# Antibody Fv variants against ribosome-binding factor A

The target is bacterial ribosome-binding factor A.

Target sequence: MHVKRADRVGVLVQREISDLLLTKIKDPRLDLVTITQVRISDNLQSARIYFCAAGGDERKESVLAGFHSAVGYLKRELGCRLELRNVPELKFIYDESFDRAAALNEVFETMHNETN

Starting Fv, with the heavy chain (HC) and light chain (LC) each numbered sequentially: VH: EVQLVESGGGLVQPGGSLRLSCAASGFIFEIYYMNWVRQAPGKGLEWVGEIKTKVDGYTTHYAESVKGRFTISRDDSKNSLYLQMNSLKTEDTAVYYCARSLPFNFVNIPPGARELPWGQGTTVTVSS VL: DIVMTQTPLSLSVTPGQPASISCKSSQSLVDQDGFTYLNWVLQKPGQSPQRLIYEVSKRASGVPDRFSGSGSGTDFTLKISRVEAEDVGVYYCMQDLKGLTFGQGTKLEIK

Predicted complex (target, then binder):
């Protein structure tokens, strides 16, 4: 039983976008952005790019502006690097799990400070 | 702070024309789809149309009730949205709002970034 | 165009009692990745509209937890568990999959 093609492509896209963010993209709006997961639709026409970045709402909007500016470049590089005739449409999805972890840590820190 | 300020409303005769403007500030205008929404006196909210971003080729879509008569445009360098209204009818009498929306490429964005800021609107009255 | 249909169009509620508003879309609001583009908007008297609920069930910032959304595909519901005087206004369901189209509105009043 082989791994679904969508799952294999997702792992490769995550790796290549992460590498591009680290080594090729110089836009400071995309500094310290982490790609947490990529899921490709079963028909291979779309890619859900899950990301996180620390900071408030202004930082998150700045990240989206960086992705908006970079989407054409990312698609071209993915097509080249993965030898894809039809590159999936890129959908950028904020990963809330980072914010939930930060919220829980704040509760823990508050409890700790109050017992001191 | 996110602000949208509509202007250009007024009194106009049926068959006339009017151009509305929307000045945006406090956000990165160019990455959002922009919309016109209207509300006739005592009535509900009615979508008028949208304009997409440069990446999408600035494509536009209109409600059937205004198609062929209204034209939406934007100038990203001026953070401005426009609505050109031609062949106006009394049914076009309304308060007109501009509203931003996220492209379908950006999903599950935290509430502050997803809120639809609304201005106070600009009033268009089409009457003889 | 996607047509949004709300019921009821008017609702009178005794303070502290629940309220429920239904919305039906003429097309599925689910995209190919499973995201559903259904929102609830409140327009209080004399104010501009404000978003209460996005993505079917997620509350916007500052929205009390007595507001909840549910549904899937084409059938959606907004519930207010205990109506308060400040909840008076017109409630719209709104889709943002293709443009922004609204239901007819449901006017909520206090008995």
């Amino acid at each position: 039983m082989h791994v679904k093609r969508a799952d294999r492509v997702g792992v490769l896209v995550q790796r290549e976008i992460s590498d591009l963010l680290l080594t090729k993209i110089k836009d400071p709006r995309l500094d310290l952005v982490t790609i947490t997961q990529v899921r490709i639709s079963d028909n291979l026409q779309s890619a859900r790019i899950y990301f996180c970045a620390a900071g408030g709402d202004e930082r998150k909007e700045s990240v989206l502006a960086g992705f908006h500016s970079a989407v054409g470049y990312l698609k071209r590089e993915l097509g080249c690097r993965l030898e894809l005739r039809n590159v999936p449409e890129l959908k950028f999805i904020y990963d809330e799990s980072f914010d939930r972890a930060a919220a829980l840590n704040e509760v823990f820190e508050t409890m700790h400070n109050e017992t001191n | 702070e996110v602000q949208l300020v509509e202007s250009g409303g007024g009194l106009v005769q049926p068959g006339g024309s009017l151009r509305l403007s929307c000045a945006a500030s406090g956000f990165i205008f160019e990455i959002y789809y922009m919309n016109w929404v209207r509300q006739a006196p005592g009535k509900g909210l009615e979508w008028v149309g949208e304009i997409k971003t440069k990446v999408d080729g600035y494509t536009t879509h209109y409600a059937e009730s205004v198609k062929g008569r209204f034209t939406i445009s934007r100038d990203d360098s001026k953070n401005s949205l426009y609505l050109q209204m031609n062949s106006l009818k009394t049914e076009d009498t309304a308060v007109y709002y501009c509203a931003r929306s996220l492209p379908f490429n950006f999903v599950n964005i935290p509430p502050g970034a997803r809120e639809l800021p609304w201005g106070q609107g600009t009033t268009v009255t089409v009457s003889s | 165009d996607i047509v949004m249909t709300q019921t009821p169009l008017s609702l009178s509620v005794t303070p502290g009692q629940p309220a429920s508003i239904s919305c039906k879309s003429s097309q599925s609001l689910v995209d190919q990745d499973g995201f559903t583009y259904l929102n609830w908007v409140l327009q209080k008297p004399g104010q501009s509209p404000q978003r209460l609920i996005y993505e079917v069930s997620k509350r916007a910032s500052g929205v009390p937890d007595r507001f909840s959304g549910s549904g899937s595909g084409t059938d959606f519901t907004l519930k207010i568990s205990r109506v308060e005087a400040e909840d008076v206004g017109v409630y719209y369901c709104m889709q943002d999959l293709k443009g922004l189209t609204f239901g007819q509105g449901t006017k909520l009043e206090i008995k």

Every structure and outcome here comes from computational prediction, and none from an experiment.

## HC V107K/P110E

HC V107K/P110E ranks lower than the starting design. It puts charged side chains in place of a valine and a proline in CDR-H3. Neither design is placed reliably on the target, so contacts cannot explain the drop. The start remains the current lead.

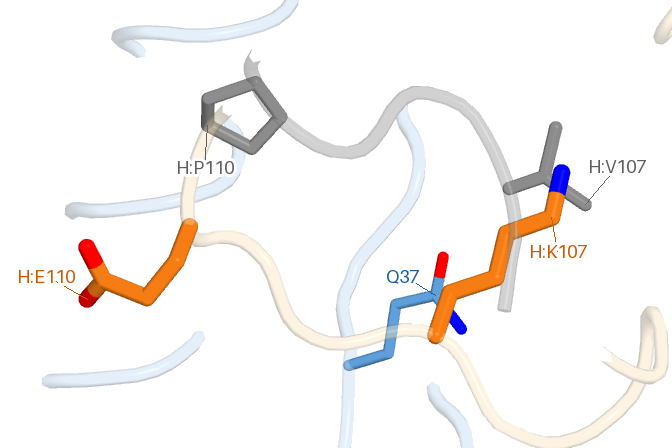
HC V107K/P110E near target Q37, with the old binder laid onto the new pose, old side chains in gray, new ones in orange and target residues in blue. Only one of the repeated predictions is pictured each time, with dashes for its possible hydrogen bonds; the text goes by what most predictions agree on, which may be fewer bonds.

## HC I31L/F106L and LC D33S

HC I31L/F106L with LC D33S is predicted to be harmful. The variant reshapes a CDR-H1 side chain, removes an aromatic ring from CDR-H3 and takes a negative charge from CDR-L1. Its placement is too uncertain to show which change matters.

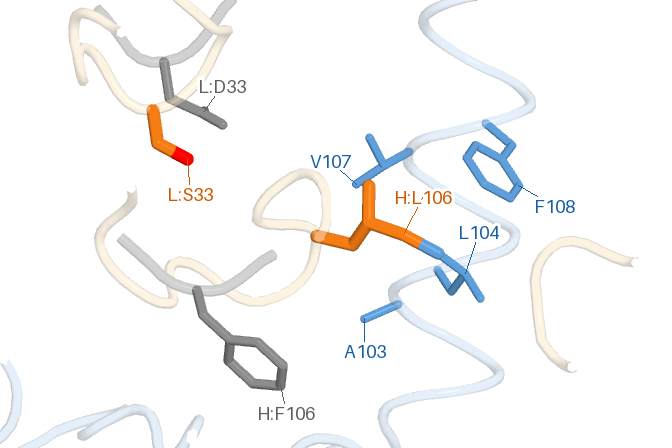
HC F106L and LC D33S, overlaid in the variant's pose, with target A103, L104, V107 and F108.

## HC F104H/F106Y and LC Y37F

Combining HC F104H/F106Y with LC Y37F lowers the ranking. Each position keeps a ring, but those in CDR-H3 become more polar and the one in CDR-L1 loses its hydroxyl. There is still no dependable interface to interpret.

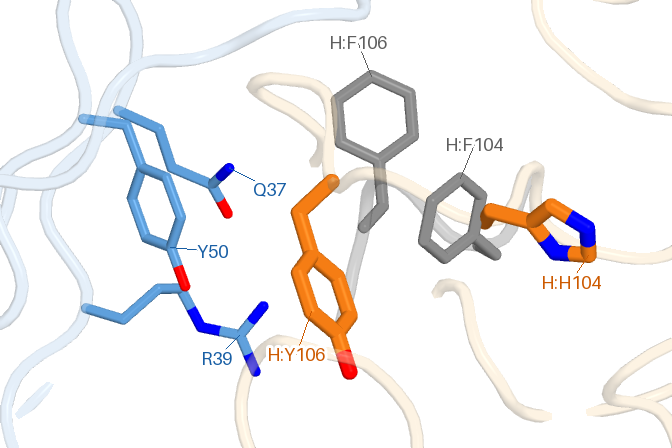
HC F104H/F106Y, overlaid in the variant's pose, with target Q37, R39 and Y50.

## HC F27H and LC D33G

HC F27H with LC D33G ranks below the current lead. Histidine is more polar than phenylalanine, and glycine removes a charge while freeing the backbone. Either could alter loop shape, though the unsettled pose leaves this a guess.

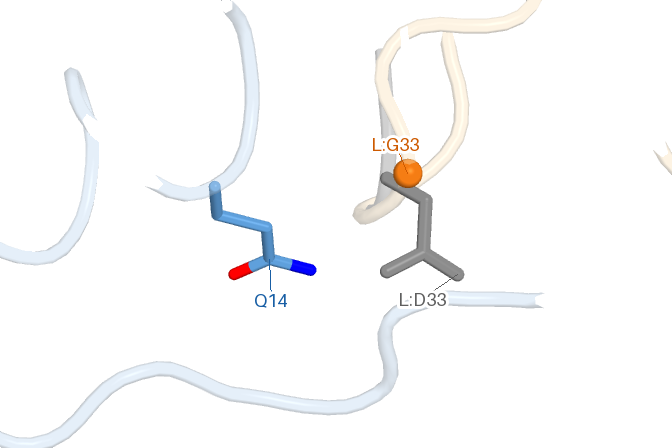
LC D33G, overlaid in the variant's pose, with target Q14.

## HC I31Y/P110L

The prediction for HC I31Y/P110L is harmful. Tyrosine adds bulk to CDR-H1, while leucine lifts proline's restraint on the CDR-H3 backbone. No trustworthy contacts are available to account for the result.

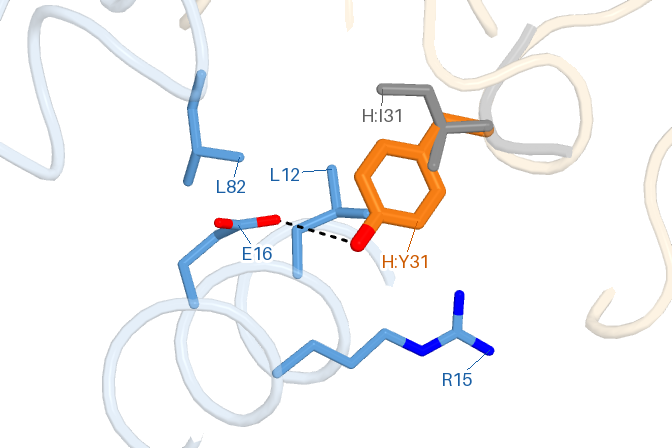
HC I31Y, overlaid in the variant's pose, with target L12, R15, E16 and L82.

## HC V107M and LC Y37D

With HC V107M and LC Y37D, the design ranks lower. A compact CDR-H3 side chain becomes long and flexible, and a CDR-L1 ring gives way to a small acid. Where the Fv sits remains unresolved.

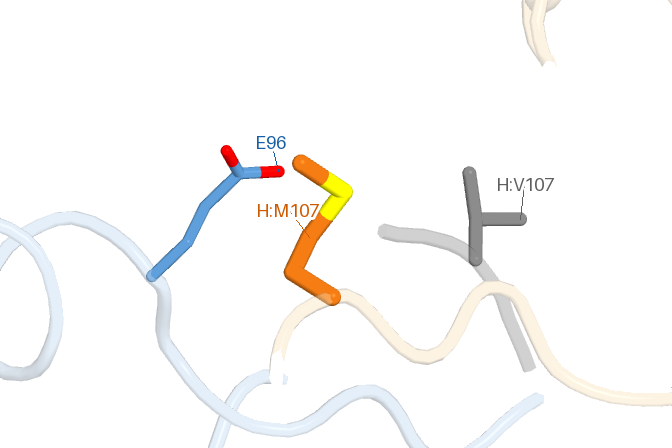
HC V107M, overlaid in the variant's pose, with target E96.

## HC Y32V/F106L

HC Y32V/F106L is predicted to be harmful. Both mutations replace aromatic rings with smaller aliphatic groups, in CDR-H1 and CDR-H3 respectively. No convincing pose emerges, and the start is still the current lead.

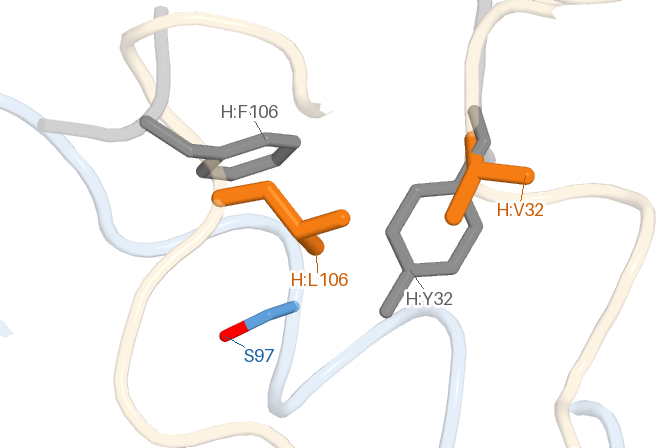
HC Y32V/F106L, overlaid in the variant's pose, with target S97.

## HC N105Q/A113L

HC N105Q/A113L ranks far higher and becomes the current lead. The Fv now has a well-defined position on the target. In CDR-H3, HC Q105 forms a backbone-to-backbone hydrogen bond with F92 in a target strand, and HC L113 rests against E61 in a target helix.

Leucine reaches farther than alanine and may help anchor the loop against the helix. The bond at HC 105 does not use the side chain, so any benefit of glutamine is less obvious. Neither mutation can be credited alone.

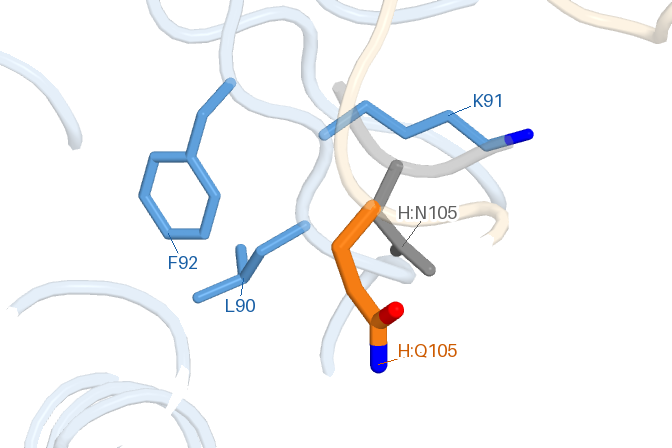
HC N105Q with target L90, K91 and F92.

## HC F106W/L113I

HC F106W/L113I is predicted to be harmless, ranking about level with the current lead. HC F106 lies against target L64, H68 and F92, whereas tryptophan keeps only L64. HC I113 retains target E61 and adds K60, and HC N108 gains a hydrogen bond to the backbone of target Y94. These gains may offset the larger ring's lost contacts. The mutations are not carried forward.

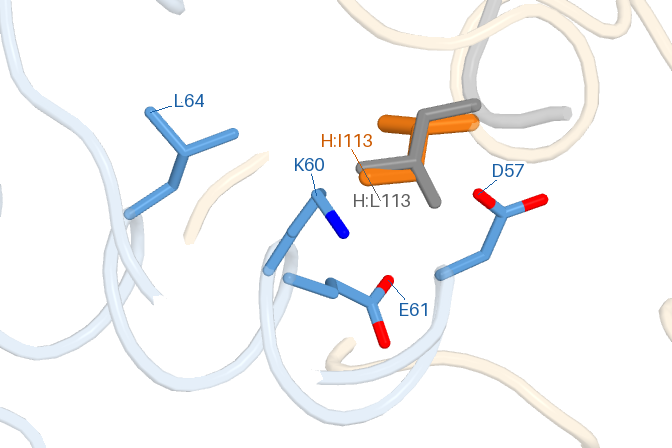
HC L113I with target D57, K60, E61 and L64.

## HC I28R/F106W/G112H

HC I28R/F106W/G112H ranks far lower, and the pose is no longer reliable. In the current lead, HC I28 in CDR-H1 contacts target E61 and A65 and hydrogen-bonds to E61 through its backbone. HC G112 only grazes target D57.

Arginine may fit poorly against the helix, or histidine may disturb a turn that suits glycine. HC F106W was tolerated alongside HC L113I, which casts suspicion on the other two mutations without clearing tryptophan.

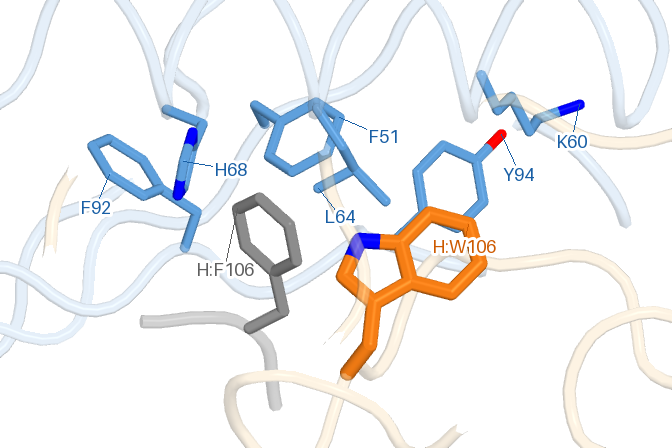
HC F106W, laid onto the current lead's pose, with target residues including L64, H68 and F92.

## HC Y32V and LC D33E

Together, HC Y32V and LC D33E are predicted to be very harmful, leaving the Fv without a settled placement. In the current lead, HC Y32 lies against target E61 and hydrogen-bonds to it. LC D33 forms a hydrogen bond with target S46 and a salt bridge with K91, and meets R48 through both packing and a backbone hydrogen bond.

Valine lacks tyrosine's reach and hydroxyl, while glutamate keeps aspartate's charge but holds it farther out. Either change could disrupt these polar contacts.

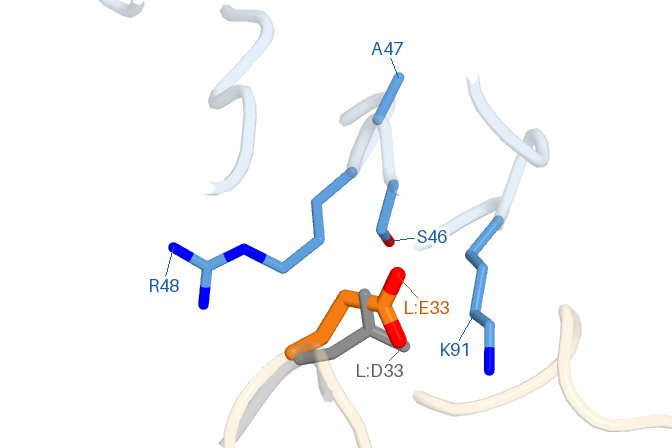
LC D33E, laid onto the current lead's pose, with target S46, A47, R48 and K91.

## HC I31L/Q105I

HC I31L/Q105I leaves the ranking about unchanged. Leucine at HC 31 keeps target H68 and trades A65 for L64. HC I105 preserves the backbone bond to target F92 and adds nonpolar contact with it.

Elsewhere, HC P103, F106 and L113 gain contacts with target H68, F67 and D57, respectively. HC F104 loses target E89, and HC R114 loses its salt bridge to target E96. The exchanges appear to balance, and the current lead stays.

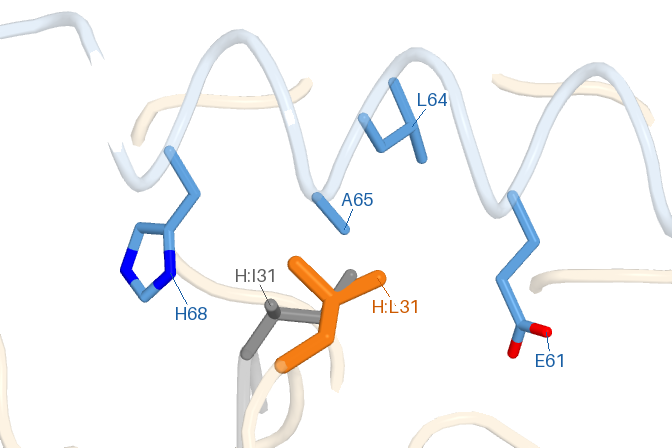
HC I31L with target E61, L64, A65 and H68.

## HC I31L/Q105I/R114N

HC I31L/Q105I/R114N is predicted to be helpful, and all three mutations enter the current lead. HC L31 again meets target L64 and H68. HC I105 keeps glutamine's backbone bond and now nestles among target H68, V71 and F92, a largely hydrophobic patch that suits isoleucine. LC Y37 gains a hydrogen bond to target K91.

Only HC R114N separates this variant from the previous one, so it makes the difference in this background. Yet asparagine has no stable target contact, whereas arginine in the outgoing lead pairs with target E96. The benefit is probably indirect, perhaps through how CDR-H3 settles.

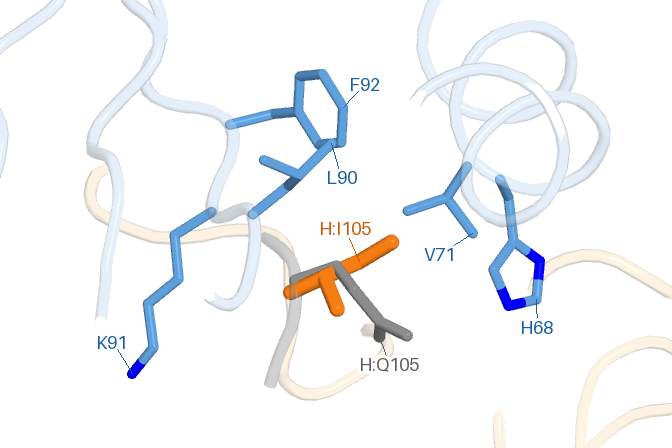
HC Q105I with target H68, V71, L90, K91 and F92.

## HC F104D/I109P

HC F104D/I109P ranks higher and is carried forward as the current lead. HC F104 only brushes target K91, whereas HC D104 hydrogen-bonds to it through the backbone. Proline at HC 109 exchanges isoleucine's packing against target L64 for glancing contact with L64 and Y94. HC L113 gains target L64, while LC Y37 loses its bond to target K91.

An acid may be better suited to the neighborhood of that lysine, and proline may steady the loop. Their separate contributions are unknown.

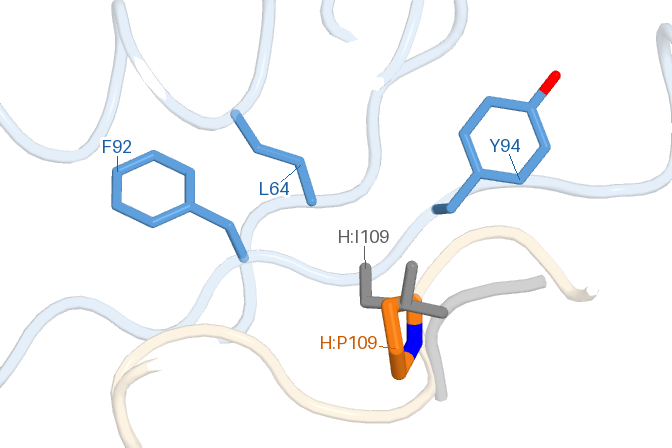
HC I109P with target L64, F92 and Y94.

## HC F106I/L113M

HC F106I/L113M ranks far below the current lead. HC F106 spans target L64, F67, H68 and F92, but isoleucine reaches only L64. Methionine at HC 113 keeps target E61 and L64 and loses K60.

HC D56 also loses its hydrogen bond to target H68, and HC L102 and I105 lose target L64 and V71, respectively. Removing the ring plausibly loosens the surrounding interface, although methionine may share the blame.

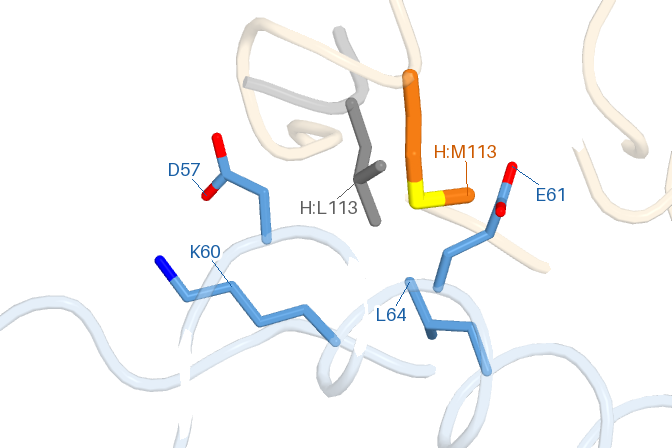
HC L113M with target D57, K60, E61 and L64.

## HC N108G/L113A

HC N108G/L113A is predicted to be harmful. HC N108 lightly touches target I93, Y94 and E96, and HC L113 covers target K60, E61 and L64. Neither replacement holds a lasting contact. HC P110 also loses target K60 and Y94.

New contacts, including a salt bridge from HC R100 to target E61, apparently do not compensate. Lost leucine packing and added glycine flexibility are both plausible causes.

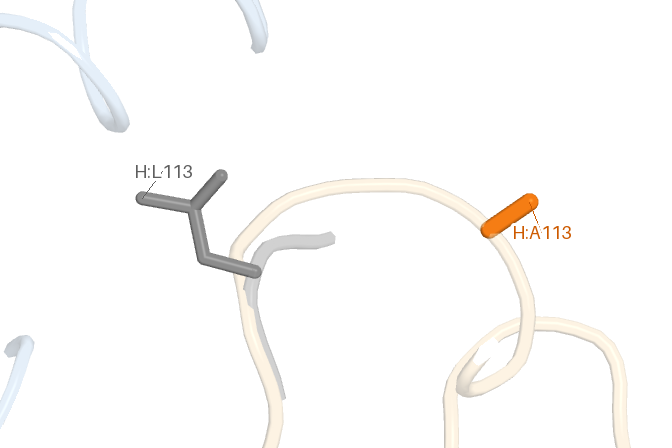
HC L113A, overlaid in the variant's pose, with no target residue close enough to draw.

## HC R100D/F106G

With HC R100D/F106G, the design ranks far lower and its placement becomes uncertain. Glycine removes the ring that contacts target L64, F67, H68 and F92. HC R100 makes only marginal contact with target E61, but aspartate there could repel that acid. Both CDR-H3 mutations may contribute.

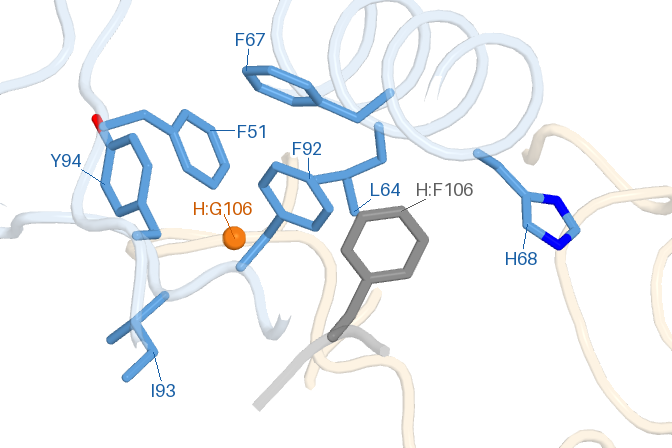
HC F106G, laid onto the current lead's pose, with target residues including L64, F67, H68 and F92.

## HC I31L/F104D/N105I/I109P/A113L/R114N

The best design overall is the lead established by HC F104D/I109P. It carries HC I31L/F104D/N105I/I109P/A113L/R114N with an unchanged LC, ranks far higher than the start and has a confidently predicted interface.

Its sequence: VH: EVQLVESGGGLVQPGGSLRLSCAASGFIFELYYMNWVRQAPGKGLEWVGEIKTKVDGYTTHYAESVKGRFTISRDDSKNSLYLQMNSLKTEDTAVYYCARSLPDIFVNPPPGLNELPWGQGTTVTVSS VL: DIVMTQTPLSLSVTPGQPASISCKSSQSLVDQDGFTYLNWVLQKPGQSPQRLIYEVSKRASGVPDRFSGSGSGTDFTLKISRVEAEDVGVYYCMQDLKGLTFGQGTKLEIK

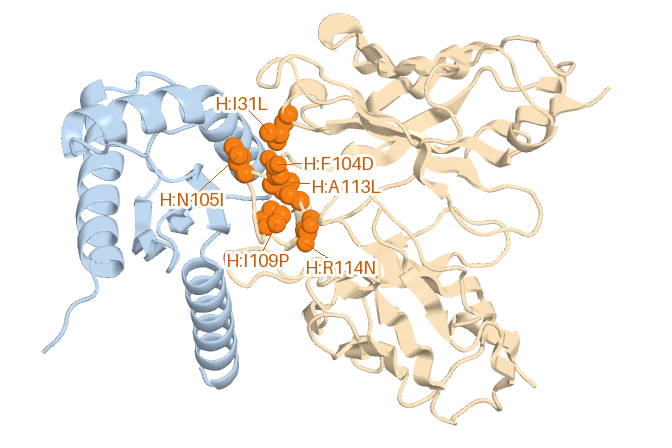
The whole complex, with the target in pale blue, the binder in pale orange and side chains that differ from the start as orange spheres.

## What the predictions favor

The predictions favor a largely hydrophobic CDR-H3 that bridges the target's K60–V71 helical surface and its L90–Y94 strand. Phenylalanine at HC 106 and isoleucine at HC 105 both reach target H68 and F92, while the backbones of HC I105 and V107 pair with F92. HC 113 appears to want a branched aliphatic side chain such as leucine against target K60, E61 and L64, with HC P110 covering neighboring surface. HC D104 and P109 are favored as a pair, and asparagine is preferred to arginine at HC 114 in the background tested.

Around this core, HC I28 and Y32 hold target E61, while HC L31, T53, V55 and D56 surround target H68. LC Q32 and D33 supply hydrogen bonds across target N43, S46 and R48, and LC F35 lies against target R48 and I93.

The changes to avoid are inferred from combined mutations. Every variant without an aromatic ring at HC 106 ranks lower, as does every variant that replaces HC Y32, V107 or P110, or LC D33 or Y37. The predictions also argue for caution about shrinking HC L113, charging HC I28, enlarging HC G112 or reversing the charge of HC R100.